# Mutating a nanobody against a Chromobacterium haemolyticum AAA+ ATPase domain-containing protein

The target is an AAA+ ATPase domain-containing protein from Chromobacterium haemolyticum, possibly just one domain of it.

Target sequence: MAKRELWPAAMQVWQVTGEKGAGKTRLASALGEVARQHGLAVEMADDVTAAGQLHGLLKMRTTAPDLLIVVSEHPLDFPRPADMVLHLNRGDAGKVEQLAAQVWARESRKEQTS

Starting nanobody, numbered sequentially rather than by an antibody scheme: DVQLVESGGGLVNPGGSLRLSCAASGRTFSISTMGWFRQAPGKEREFVVAINWRGTTYDAVSLEGRFTISRDNAKNTVYLQINSLRPEDTAVYYCASRSPGKGGSGLYPEENDYWGQGTLVTVSS

Predicted starting complex, target first:
Amino acid sequence: MAKRELWPAAMQVWQVTGEKGAGKTRLASALGEVARQHGLAVEMADDVTAAGQLHGLLKMRTTAPDLLIVVSEHPLDFPRPADMVLHLNRGDAGKVEQLAAQVWARESRKEQTS
Amino acid sequence: DVQLVESGGGLVNPGGSLRLSCAASGRTFSISTMGWFRQAPGKEREFVVAINWRGTTYDAVSLEGRFTISRDNAKNTVYLQINSLRPEDTAVYYCASRSPGKGGSGLYPEENDYWGQGTLVTVSS
């Protein structure tokens, strides 16, 4: 009987952190929208305070998403390290769509050089 | 206890690059989360980037990936590489350390136990 891996290395894990009202949910939604437009399976978990809260979400899927975006005030400890932690400072809420585009532009550059 | 000494600040032209260093004392460096913050005149100290003991990095999104942290455990030193410098990057840059076992993540100023004296980076306008 094969053991299903809930946190496979191929799944990208991005954390979005910041104080309440910094725009975390909007940034996470914008990041996910771009990924979905490129055909990626995206899961977003909002208002997370402990990594254990994600177990049920991942266990109910037949396959892991390509990208898991976790929104929390502070970084969480996952069974494997997050691939990125993106922190929103005070004042960033007004430009989250621009920031999302900048994140994706940077990630596209990394793919070209790997 | 940890003592932190920043170096590498100075005057640079827009579009330039600069590398800051933070030398840490004490043998607990390898288990600490190390971070960089900055404070521009008249503004609150803000998070720039951090690295934990496992090598996971944490970035301020608004800085557009222009700031890269790395650590050298053999030298008890963290580095901040700043690229594509802009006049708004003018600030005093502070190295900070959060001891393991403390609450929080080190991404907020009040979560850090130790601070350096700071090093001034000036980007000419």
């Amino acid at each position: 009987m094969a053991k299903r891996e809930l946190w496979p290395a191929a799944m990208q894990v991005w954390q979005v952190t910041g104080e309440k009202g910094a725009g975390k949910t909007r940034l996470a939604s914008a990041l996910g929208e771009v990924a979905r437009q490129h055909g990626l399976a995206v899961e977003m978990a909002d208002d997370v305070t402990a990594a254990g809260q994600l177990h049920g979400l991942l266990k109910m899927r037949t396959t892991a998403p390509d990208l898991l975006i976790v929104v929390s005030e502070h970084p969480l400890d996952f069974p494997r390290p997050a691939d990125m932690v993106l922190h929103l400072n005070r004042g960033d809420a007004g430009k989250v769509e621009q920031l999302a585009a900048q994140v994706w532009a940077r990630e596209s550059r990394k793919e070209q050089t790997s | 206890d940890v003592q932190l000494v920043e170096s590498g600040g100075g005057l640079v032209n827009p579009g330039g690059s600069l590398r800051l260093s933070c030398a840490a004392s004490g043998r607990t460096f390898s288990i600490s989360t190390m971070g960089w913050f900055r404070q521009a005149p008249g503004k609150e100290r803000e998070f720039v980037v951090a690295i934990n003991w496992r090598g996971t990095t944490y970035d301020a999104v608004s800085l557009e990936g222009r700031f890269t942290i790395s650590r050298d455990n053999a030298k008890n030193t963290v580095y901040l590489q700043i690229n594509s410098l802009r006049p708004e990057d003018t600030a005093v840059y502070y190295c900070a350390s959060r001891s393991p076992g403390k609450g929080g993540s080190g991404l907020y100023p009040e979560e850090n136990d130790y601070w350096g004296q700071g090093t001034l980076v000036t980007v000419s306008s």

All structures and effects described here are predictions from a model, and none has been checked by experiment.

## Tyrosine 58 to isoleucine and leucine 107 to alanine

This pair of nanobody mutations is predicted to be harmless but no improvement, so the starting design remains the baseline, the best design so far. In CDR2, Ile58 rests against the target's Pro75 and Val85, as the tyrosine did. In CDR3, Ala107 keeps the leucine's contact with target His87 but no longer reaches Pro75. A nonaromatic, hydrophobic residue can apparently serve at 58, at least in this pairing.

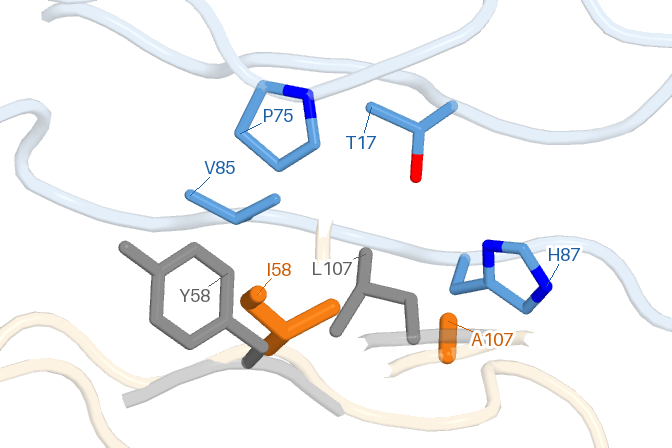
Tyrosine 58 to isoleucine and leucine 107 to alanine, with old side chains in gray, new ones in orange, and target Pro75, Val85 and His87 in blue. These views use one predicted model apiece and draw its polar contacts as dashes; only those that persist from model to model count as bonds in the text.

## Threonine 56 to serine, tyrosine 58 to leucine and glutamate 111 to phenylalanine

Together, these mutations are expected to hurt, and the mutant cannot be placed reliably on the target. In the baseline, Thr56 only grazes the target, Tyr58 covers its Pro75 and Val85, and Glu111 in CDR3 hydrogen-bonds to its His74. Phenylalanine cannot make that bond, a plausible cost, though any of the three changes could be responsible.

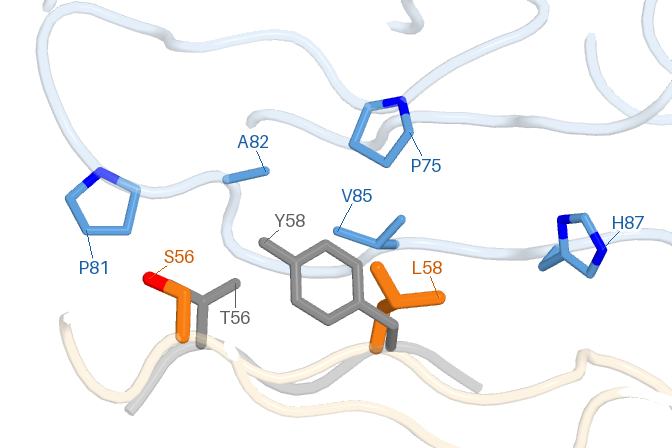
Tyrosine 58 to leucine and threonine 56 to serine, near target Pro75, Pro81, Ala82 and Val85.

## Tyrosine 108 to valine

Changing tyrosine 108 to valine in CDR3 is computed to be unfavorable, leaving no dependable model of the complex. The tyrosine hydrogen-bonds to the backbone of target loop residues Gly18, Glu19 and Glu73, and lies against Gly18, Glu19, His74 and His87. Valine is much shorter and has no hydroxyl, so it probably cannot bridge these loops.

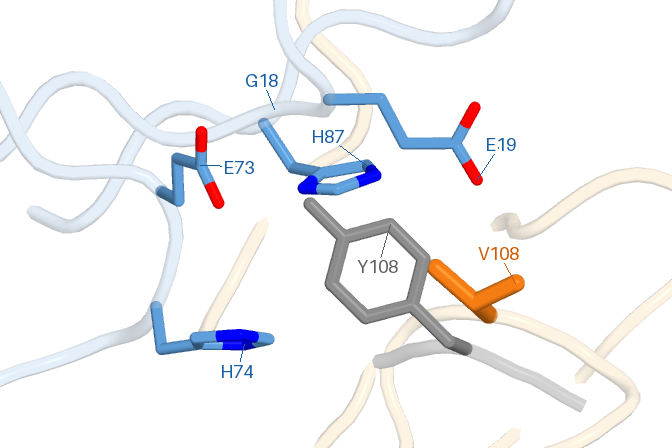
Tyrosine 108 to valine, with target Gly18, Glu19, Glu73, His74 and His87.

## Tyrosine 58 to tryptophan and serine 105 to aspartate

The double mutant is predicted to be harmful, and its position on the target is uncertain. Both original residues, one in CDR2 and one in CDR3, lean on target Pro75. Tryptophan may crowd that spot, or aspartate may bring charge too near a nonpolar ring; this mutant cannot distinguish the two.

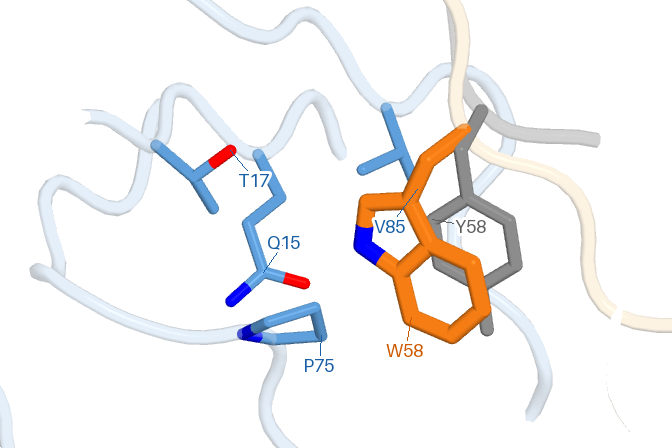
Tyrosine 58 to tryptophan, beside target Gln15, Thr17, Pro75 and Val85.

## Tyrosine 108 to isoleucine

Isoleucine in place of Tyr108 is expected to reduce affinity, and again no convincing complex emerges. It is larger than valine but still lacks the flat ring and hydroxyl. Hydrophobicity alone seems insufficient among the target's backbone groups and histidines.

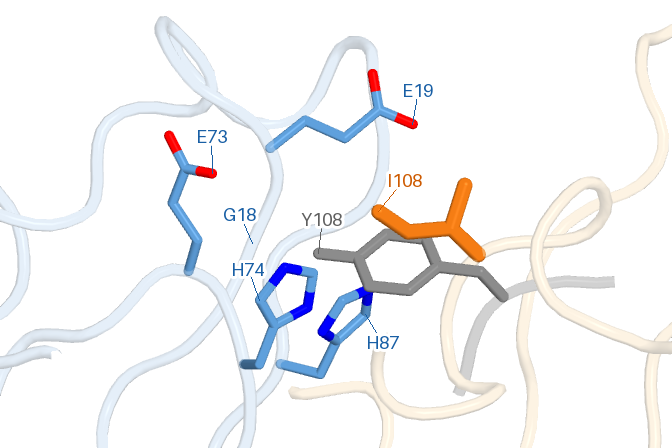
Tyrosine 108 to isoleucine, among target Gly18, Glu19, Glu73, His74 and His87.

## Glycine 103 to serine and leucine 107 to valine

These CDR3 mutations are expected to enhance affinity greatly, and the mutant becomes the baseline. Position 103 has no lasting contact with the target before or after, while Val107 meets the target's Pro75 and His87 just as leucine did. The contacts therefore do not explain the gain. Serine may restrain a flexible loop, or the compact valine may fit better, but neither is tested alone.

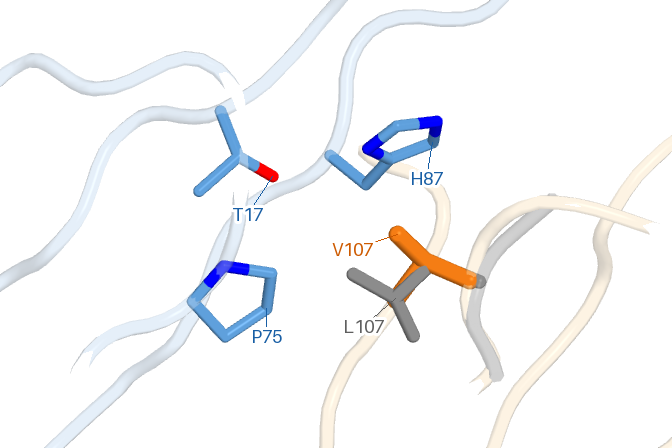
Leucine 107 to valine, next to target Thr17, Pro75 and His87.

## Proline 100 to arginine

Changing proline 100 to arginine in CDR3 is predicted to be helpful, and it is carried forward. Neither residue holds a contact with the target. Elsewhere, the nanobody's Arg54 in CDR2 gains a hydrogen bond to the backbone of target Phe78, while framework Glu64 loses its bond to target Gln102. The benefit looks indirect, perhaps because replacing proline lets the loops settle differently.

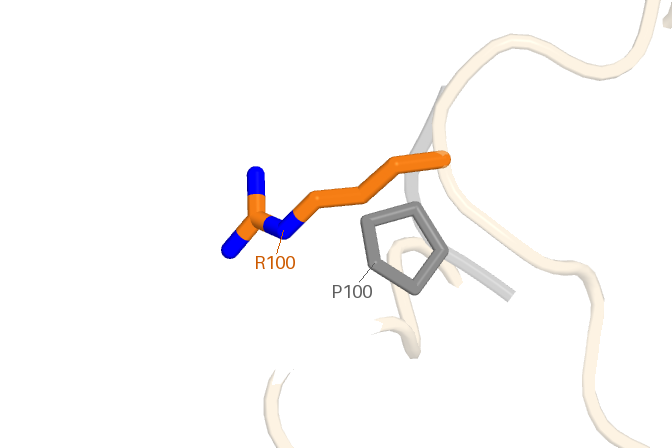
Proline 100 to arginine, with no target residue near enough to draw.

## Threonine 56 to arginine and valine 107 to leucine

This combination is computed to be strongly unfavorable. Arg56 presses on target Ala82, which threonine only brushed, and Leu107 keeps valine's partners. However, the nanobody's Arg54 loses its hold on target Phe78 and Pro81, its Asp59 loses a backbone hydrogen bond to target Val85, and its Glu110 comes near the target's similarly negative Glu19. The long arginine may displace CDR2, although restoring leucine could also undo part of the earlier gain.

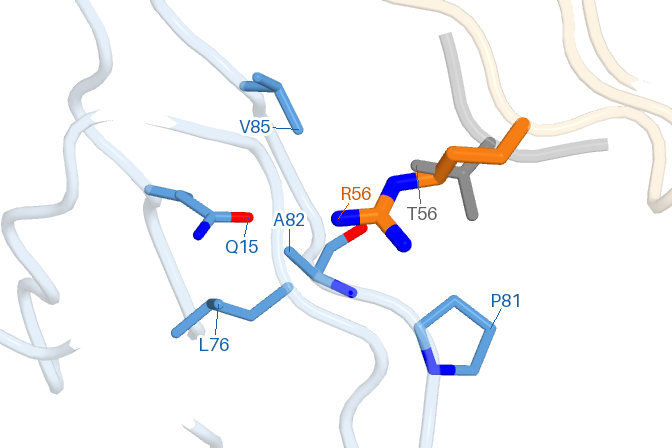
Threonine 56 to arginine, near target Leu76, Pro81, Ala82 and Val85.

## Asparagine 112 to glutamine

On its own, asparagine 112 to glutamine is expected to hurt. This CDR3 position makes no steady contact with the target in either form. The nanobody's Glu64 regains its bond to target Gln102, but Arg54 slips off target Pro81 and Glu110 approaches target Glu19. These shifts offer no clear explanation.

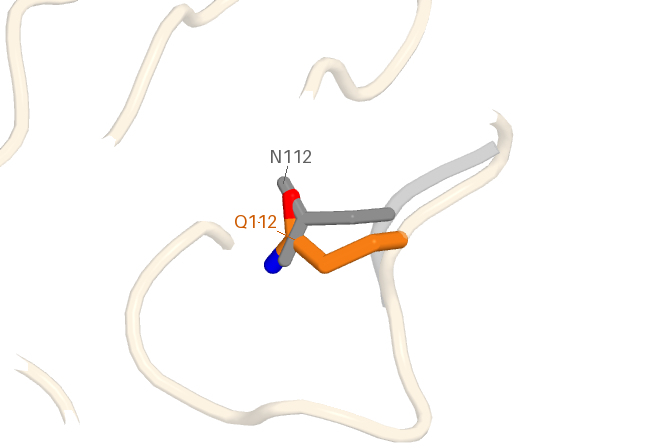
Asparagine 112 to glutamine, with no target residue within drawing range.

## Serine 105 to valine and tyrosine 108 to lysine

A large loss of affinity is predicted for this CDR3 pair, which has no trustworthy bound structure. Ser105 had touched target Pro75, and Tyr108 had tied the target loops together. Lysine might seem suited to the target's Glu19 and Glu73, but tyrosine bonds to their backbone, not their charged groups. Losing the ring is the likely problem, though valine may contribute.

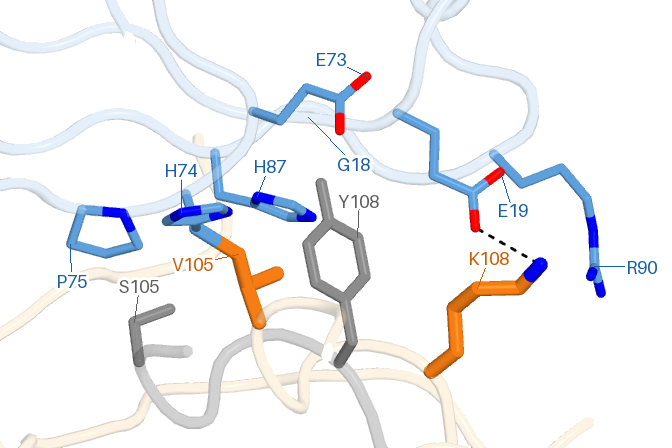
Tyrosine 108 to lysine and serine 105 to valine, with target Glu19, Glu73, His74, Pro75 and His87.

## Arginine 98 to glycine, glycine 101 to alanine and asparagine 112 to glutamine

This CDR3 triple mutant is computed to be favorable and takes over as the baseline. None of the three positions engages the target steadily, before or after. The nanobody's Glu111 now nestles against target His74 and Glu64 bonds to target Gln102, although Ser105 leaves target Pro75 and Glu110 sits near target Glu19. A reshaped loop is a reasonable guess. Gln112 was unfavorable alone, so its neighbors apparently outweigh or alter its effect.

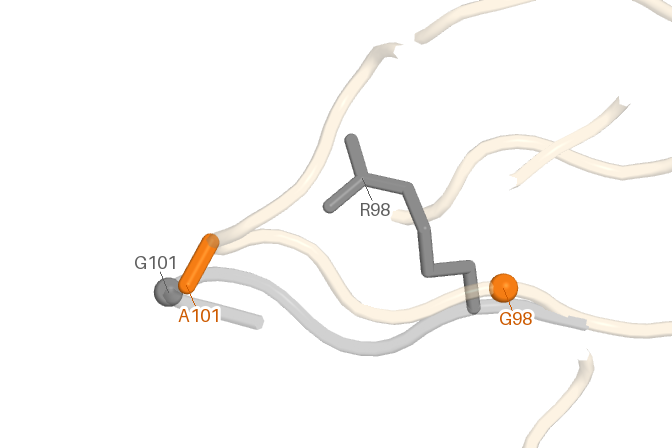
Arginine 98 to glycine and glycine 101 to alanine, with no target residue close enough to appear.

## Aspartate 59 to tyrosine, tyrosine 108 to leucine and glutamate 110 to proline

These mutations are predicted to be very harmful, and no reliable binding arrangement is found. In the baseline, the backbone of Asp59 in CDR2 pairs with target strand residues Val85 and His87. Proline removes the possible repulsion between Glu110 and target Glu19, but also constrains CDR3. Given the single mutants at 108, losing that tyrosine could well be damaging by itself.

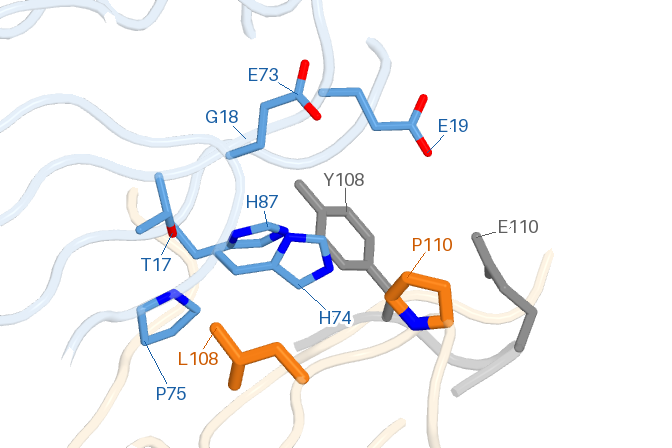
Tyrosine 108 to leucine and glutamate 110 to proline, overlaid on the earlier design's pose near target Gly18, Glu19, Glu73, His74 and His87.

## Threonine 57 to phenylalanine and valine 107 to isoleucine

The pair is expected to reduce affinity sharply. Phe57 in CDR2 only skims target Val85, as threonine did, and Ile107 still touches target Pro75 and His87. The nanobody's Asp59 gains a salt bridge with target Arg106, but Arg54 loses its bond to target Phe78. The extra bulk finds no new partners and may instead disturb the loops.

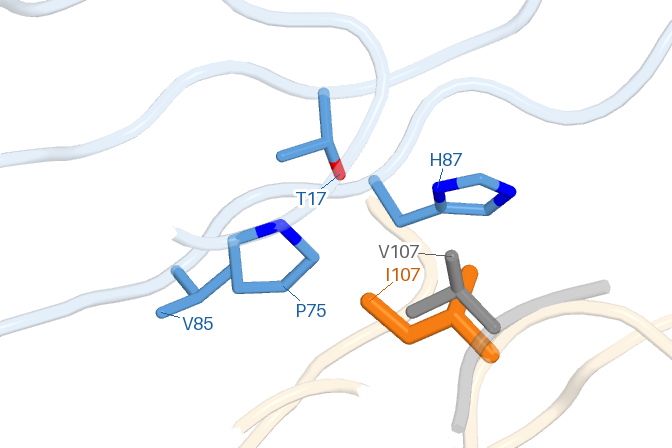
Valine 107 to isoleucine, beside target Thr17, Pro75, Val85 and His87.

## Glutamate 111 to leucine

Replacing Glu111 with leucine is computed to be unfavorable. The glutamate both hydrogen-bonds to target His74 and rests against it, whereas leucine hardly reaches it. This single mutation suggests that the histidine is better served by a hydrogen-bond acceptor than by a nonpolar neighbor.

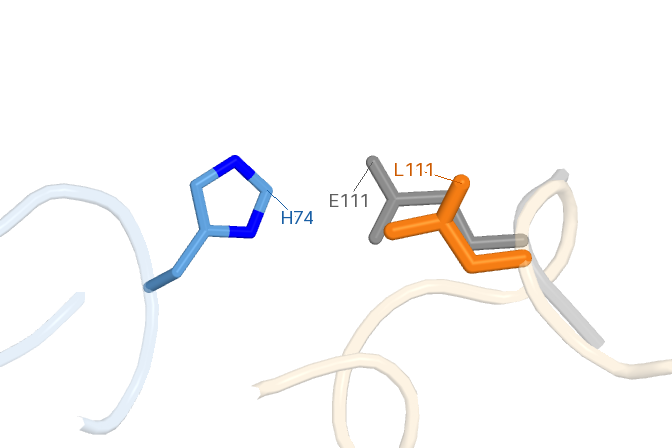
Glutamate 111 to leucine, next to target His74.

## Glycine 104 to phenylalanine and tyrosine 108 to asparagine

These two CDR3 changes are expected to hurt badly, and the model cannot settle on a complex. Gly104 had only slight contact with target His74 and Pro75, where a large ring may not fit. Asparagine can form hydrogen bonds, but probably lacks the reach and surface that Tyr108 offers the target loops.

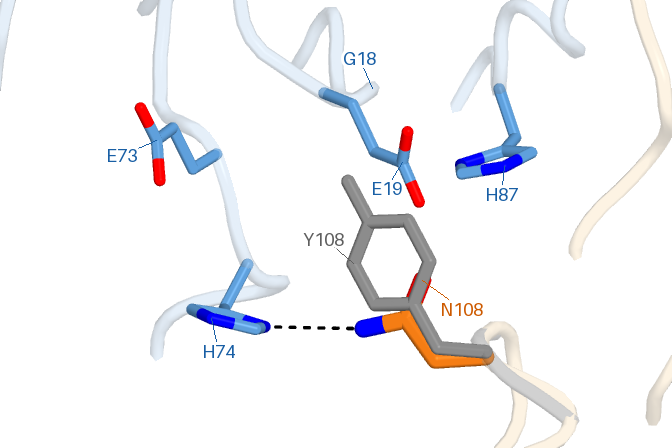
Tyrosine 108 to asparagine, with target Gly18, Glu19, Glu73, His74 and His87.

## Tryptophan 53 to serine and aspartate 59 to glutamate

This CDR2 pair is expected to help, and both mutations enter the baseline. Position 53 has no persistent target contact either way. Glu59 preserves the backbone pairing with target Val85 and His87, and adds contact with target Leu86 and a salt bridge to target Arg106. Framework Val61 also meets Leu86, while Glu64 loses its bond to target Gln102. Glutamate's extra methylene plausibly improves its reach, though Ser53 may share the credit.

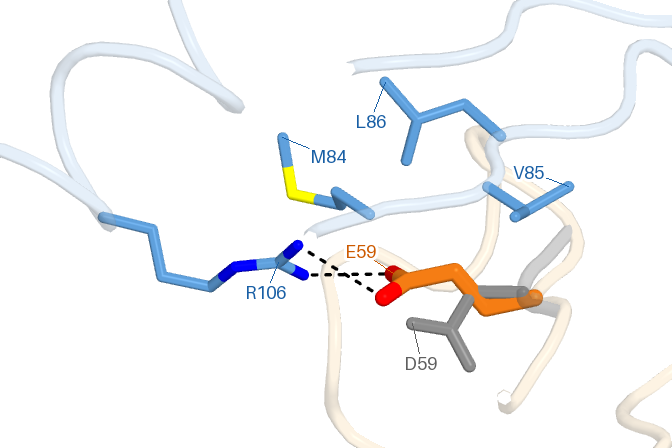
Aspartate 59 to glutamate, near target Met84, Val85, Leu86 and Arg106.

## Tyrosine 58 to arginine and valine 107 to methionine

The predicted effect of these mutations is strongly harmful. Arg58 still lies on target Pro75 and Val85, and Met107 adds target Thr17 to valine's partners. Yet the nanobody's Val61 draws away from target Leu86, and Glu111 no longer fits closely against target His74. A charge on a nonpolar patch, or a longer side chain at 107, may loosen the surrounding fit.

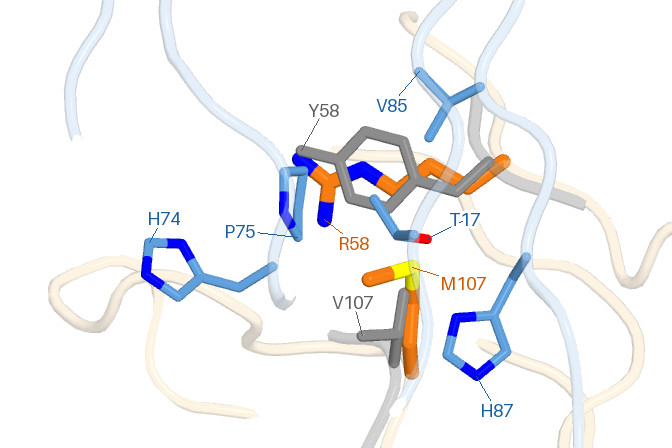
Valine 107 to methionine and tyrosine 58 to arginine, with target Thr17, Pro75, Val85 and His87.

## Threonine 56 to arginine and valine 107 to glycine

This mutant is computed to be highly unfavorable. Arg56 now leans on target Pro81, while Gly107 loses target Pro75 and only brushes His87 and Asn89. The nanobody's Tyr108 gives up the target's Gly18 and Glu73 backbone bonds and its His74 contact, shifting toward Leu88 and Arg90, and Glu110 forms a salt bridge with that arginine. Valine may help hold the tyrosine in place, but Arg56, present in both unfavorable mutants that contain it, is also suspect.

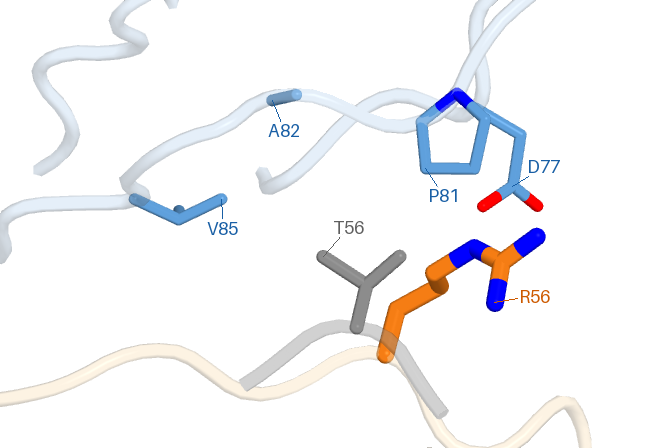
Threonine 56 to arginine, beside target Asp77, Pro81, Ala82 and Val85.

## Threonine 56 to leucine

Threonine 56 to leucine is predicted to be harmless, with no clear benefit, so the baseline stays. Leucine makes firmer contact with target Val85 than threonine did, and the nanobody's Glu64 regains its bond to target Gln102. This edge of the interface seems to accept a hydrophobic side chain without rewarding it.

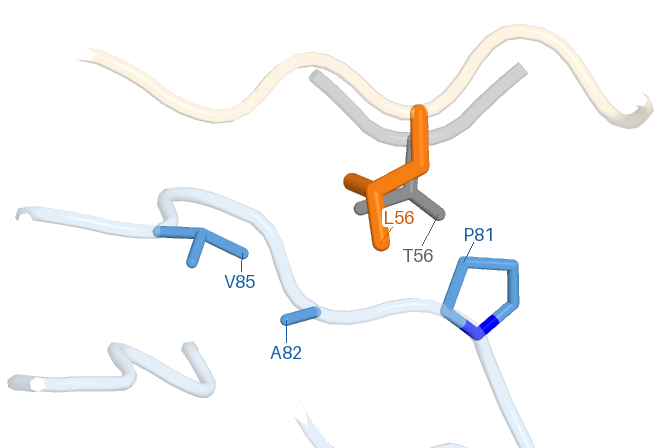
Threonine 56 to leucine, near target Pro81, Ala82 and Val85.

## The final design

The best design is the baseline established by tryptophan 53 to serine and aspartate 59 to glutamate. It also carries Gly98, Arg100, Ala101, Ser103, Val107 and Gln112. Its interface is modelled with confidence, and it is expected to bind far better than the starting nanobody.

Final sequence: DVQLVESGGGLVNPGGSLRLSCAASGRTFSISTMGWFRQAPGKEREFVVAINSRGTTYEAVSLEGRFTISRDNAKNTVYLQINSLRPEDTAVYYCASGSRAKSGSGVYPEEQDYWGQGTLVTVSS

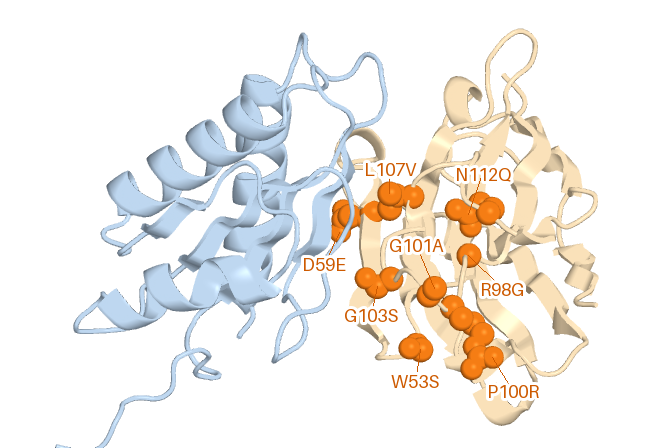
The whole final complex, with the target in pale blue, the nanobody in pale orange and the side chains that differ from the start as orange spheres.

## What this target wants from a binder

Most clearly, the predictions favor tyrosine at nanobody position 108, where it meets target His74 and His87 and bonds to the backbone of neighboring loops. Every replacement tried, alone or in combination, leaves the complex uncertain. They also favor a hydrogen-bond acceptor such as glutamate at 111, facing target His74.

Around target Pro75, the preferred residues are compact valine at 107 and tyrosine at 58, with isoleucine at 58 tolerated in one pairing. Along the target strand from Val85 to Leu88, the models retain backbone pairing through nanobody positions 59 and 61. Glu59 also reaches target Arg106, and Val61 sits among target Leu27, Leu86, Leu88 and Leu99. Framework Phe47 on target His87 and Arg54 at the target's Phe78 backbone add support, though positions 47, 54 and 61 are never mutated.

The predictions argue against losing Tyr108 or making 111 nonpolar. More tentatively, since the evidence comes from combined mutations, they discourage arginine at 56 or 58, phenylalanine at 57, and either glycine or anything larger than valine at 107. An added contact does not ensure a gain, and CDR3 residues away from the target can matter, probably by shaping the loop that presents Val107, Tyr108 and Glu111.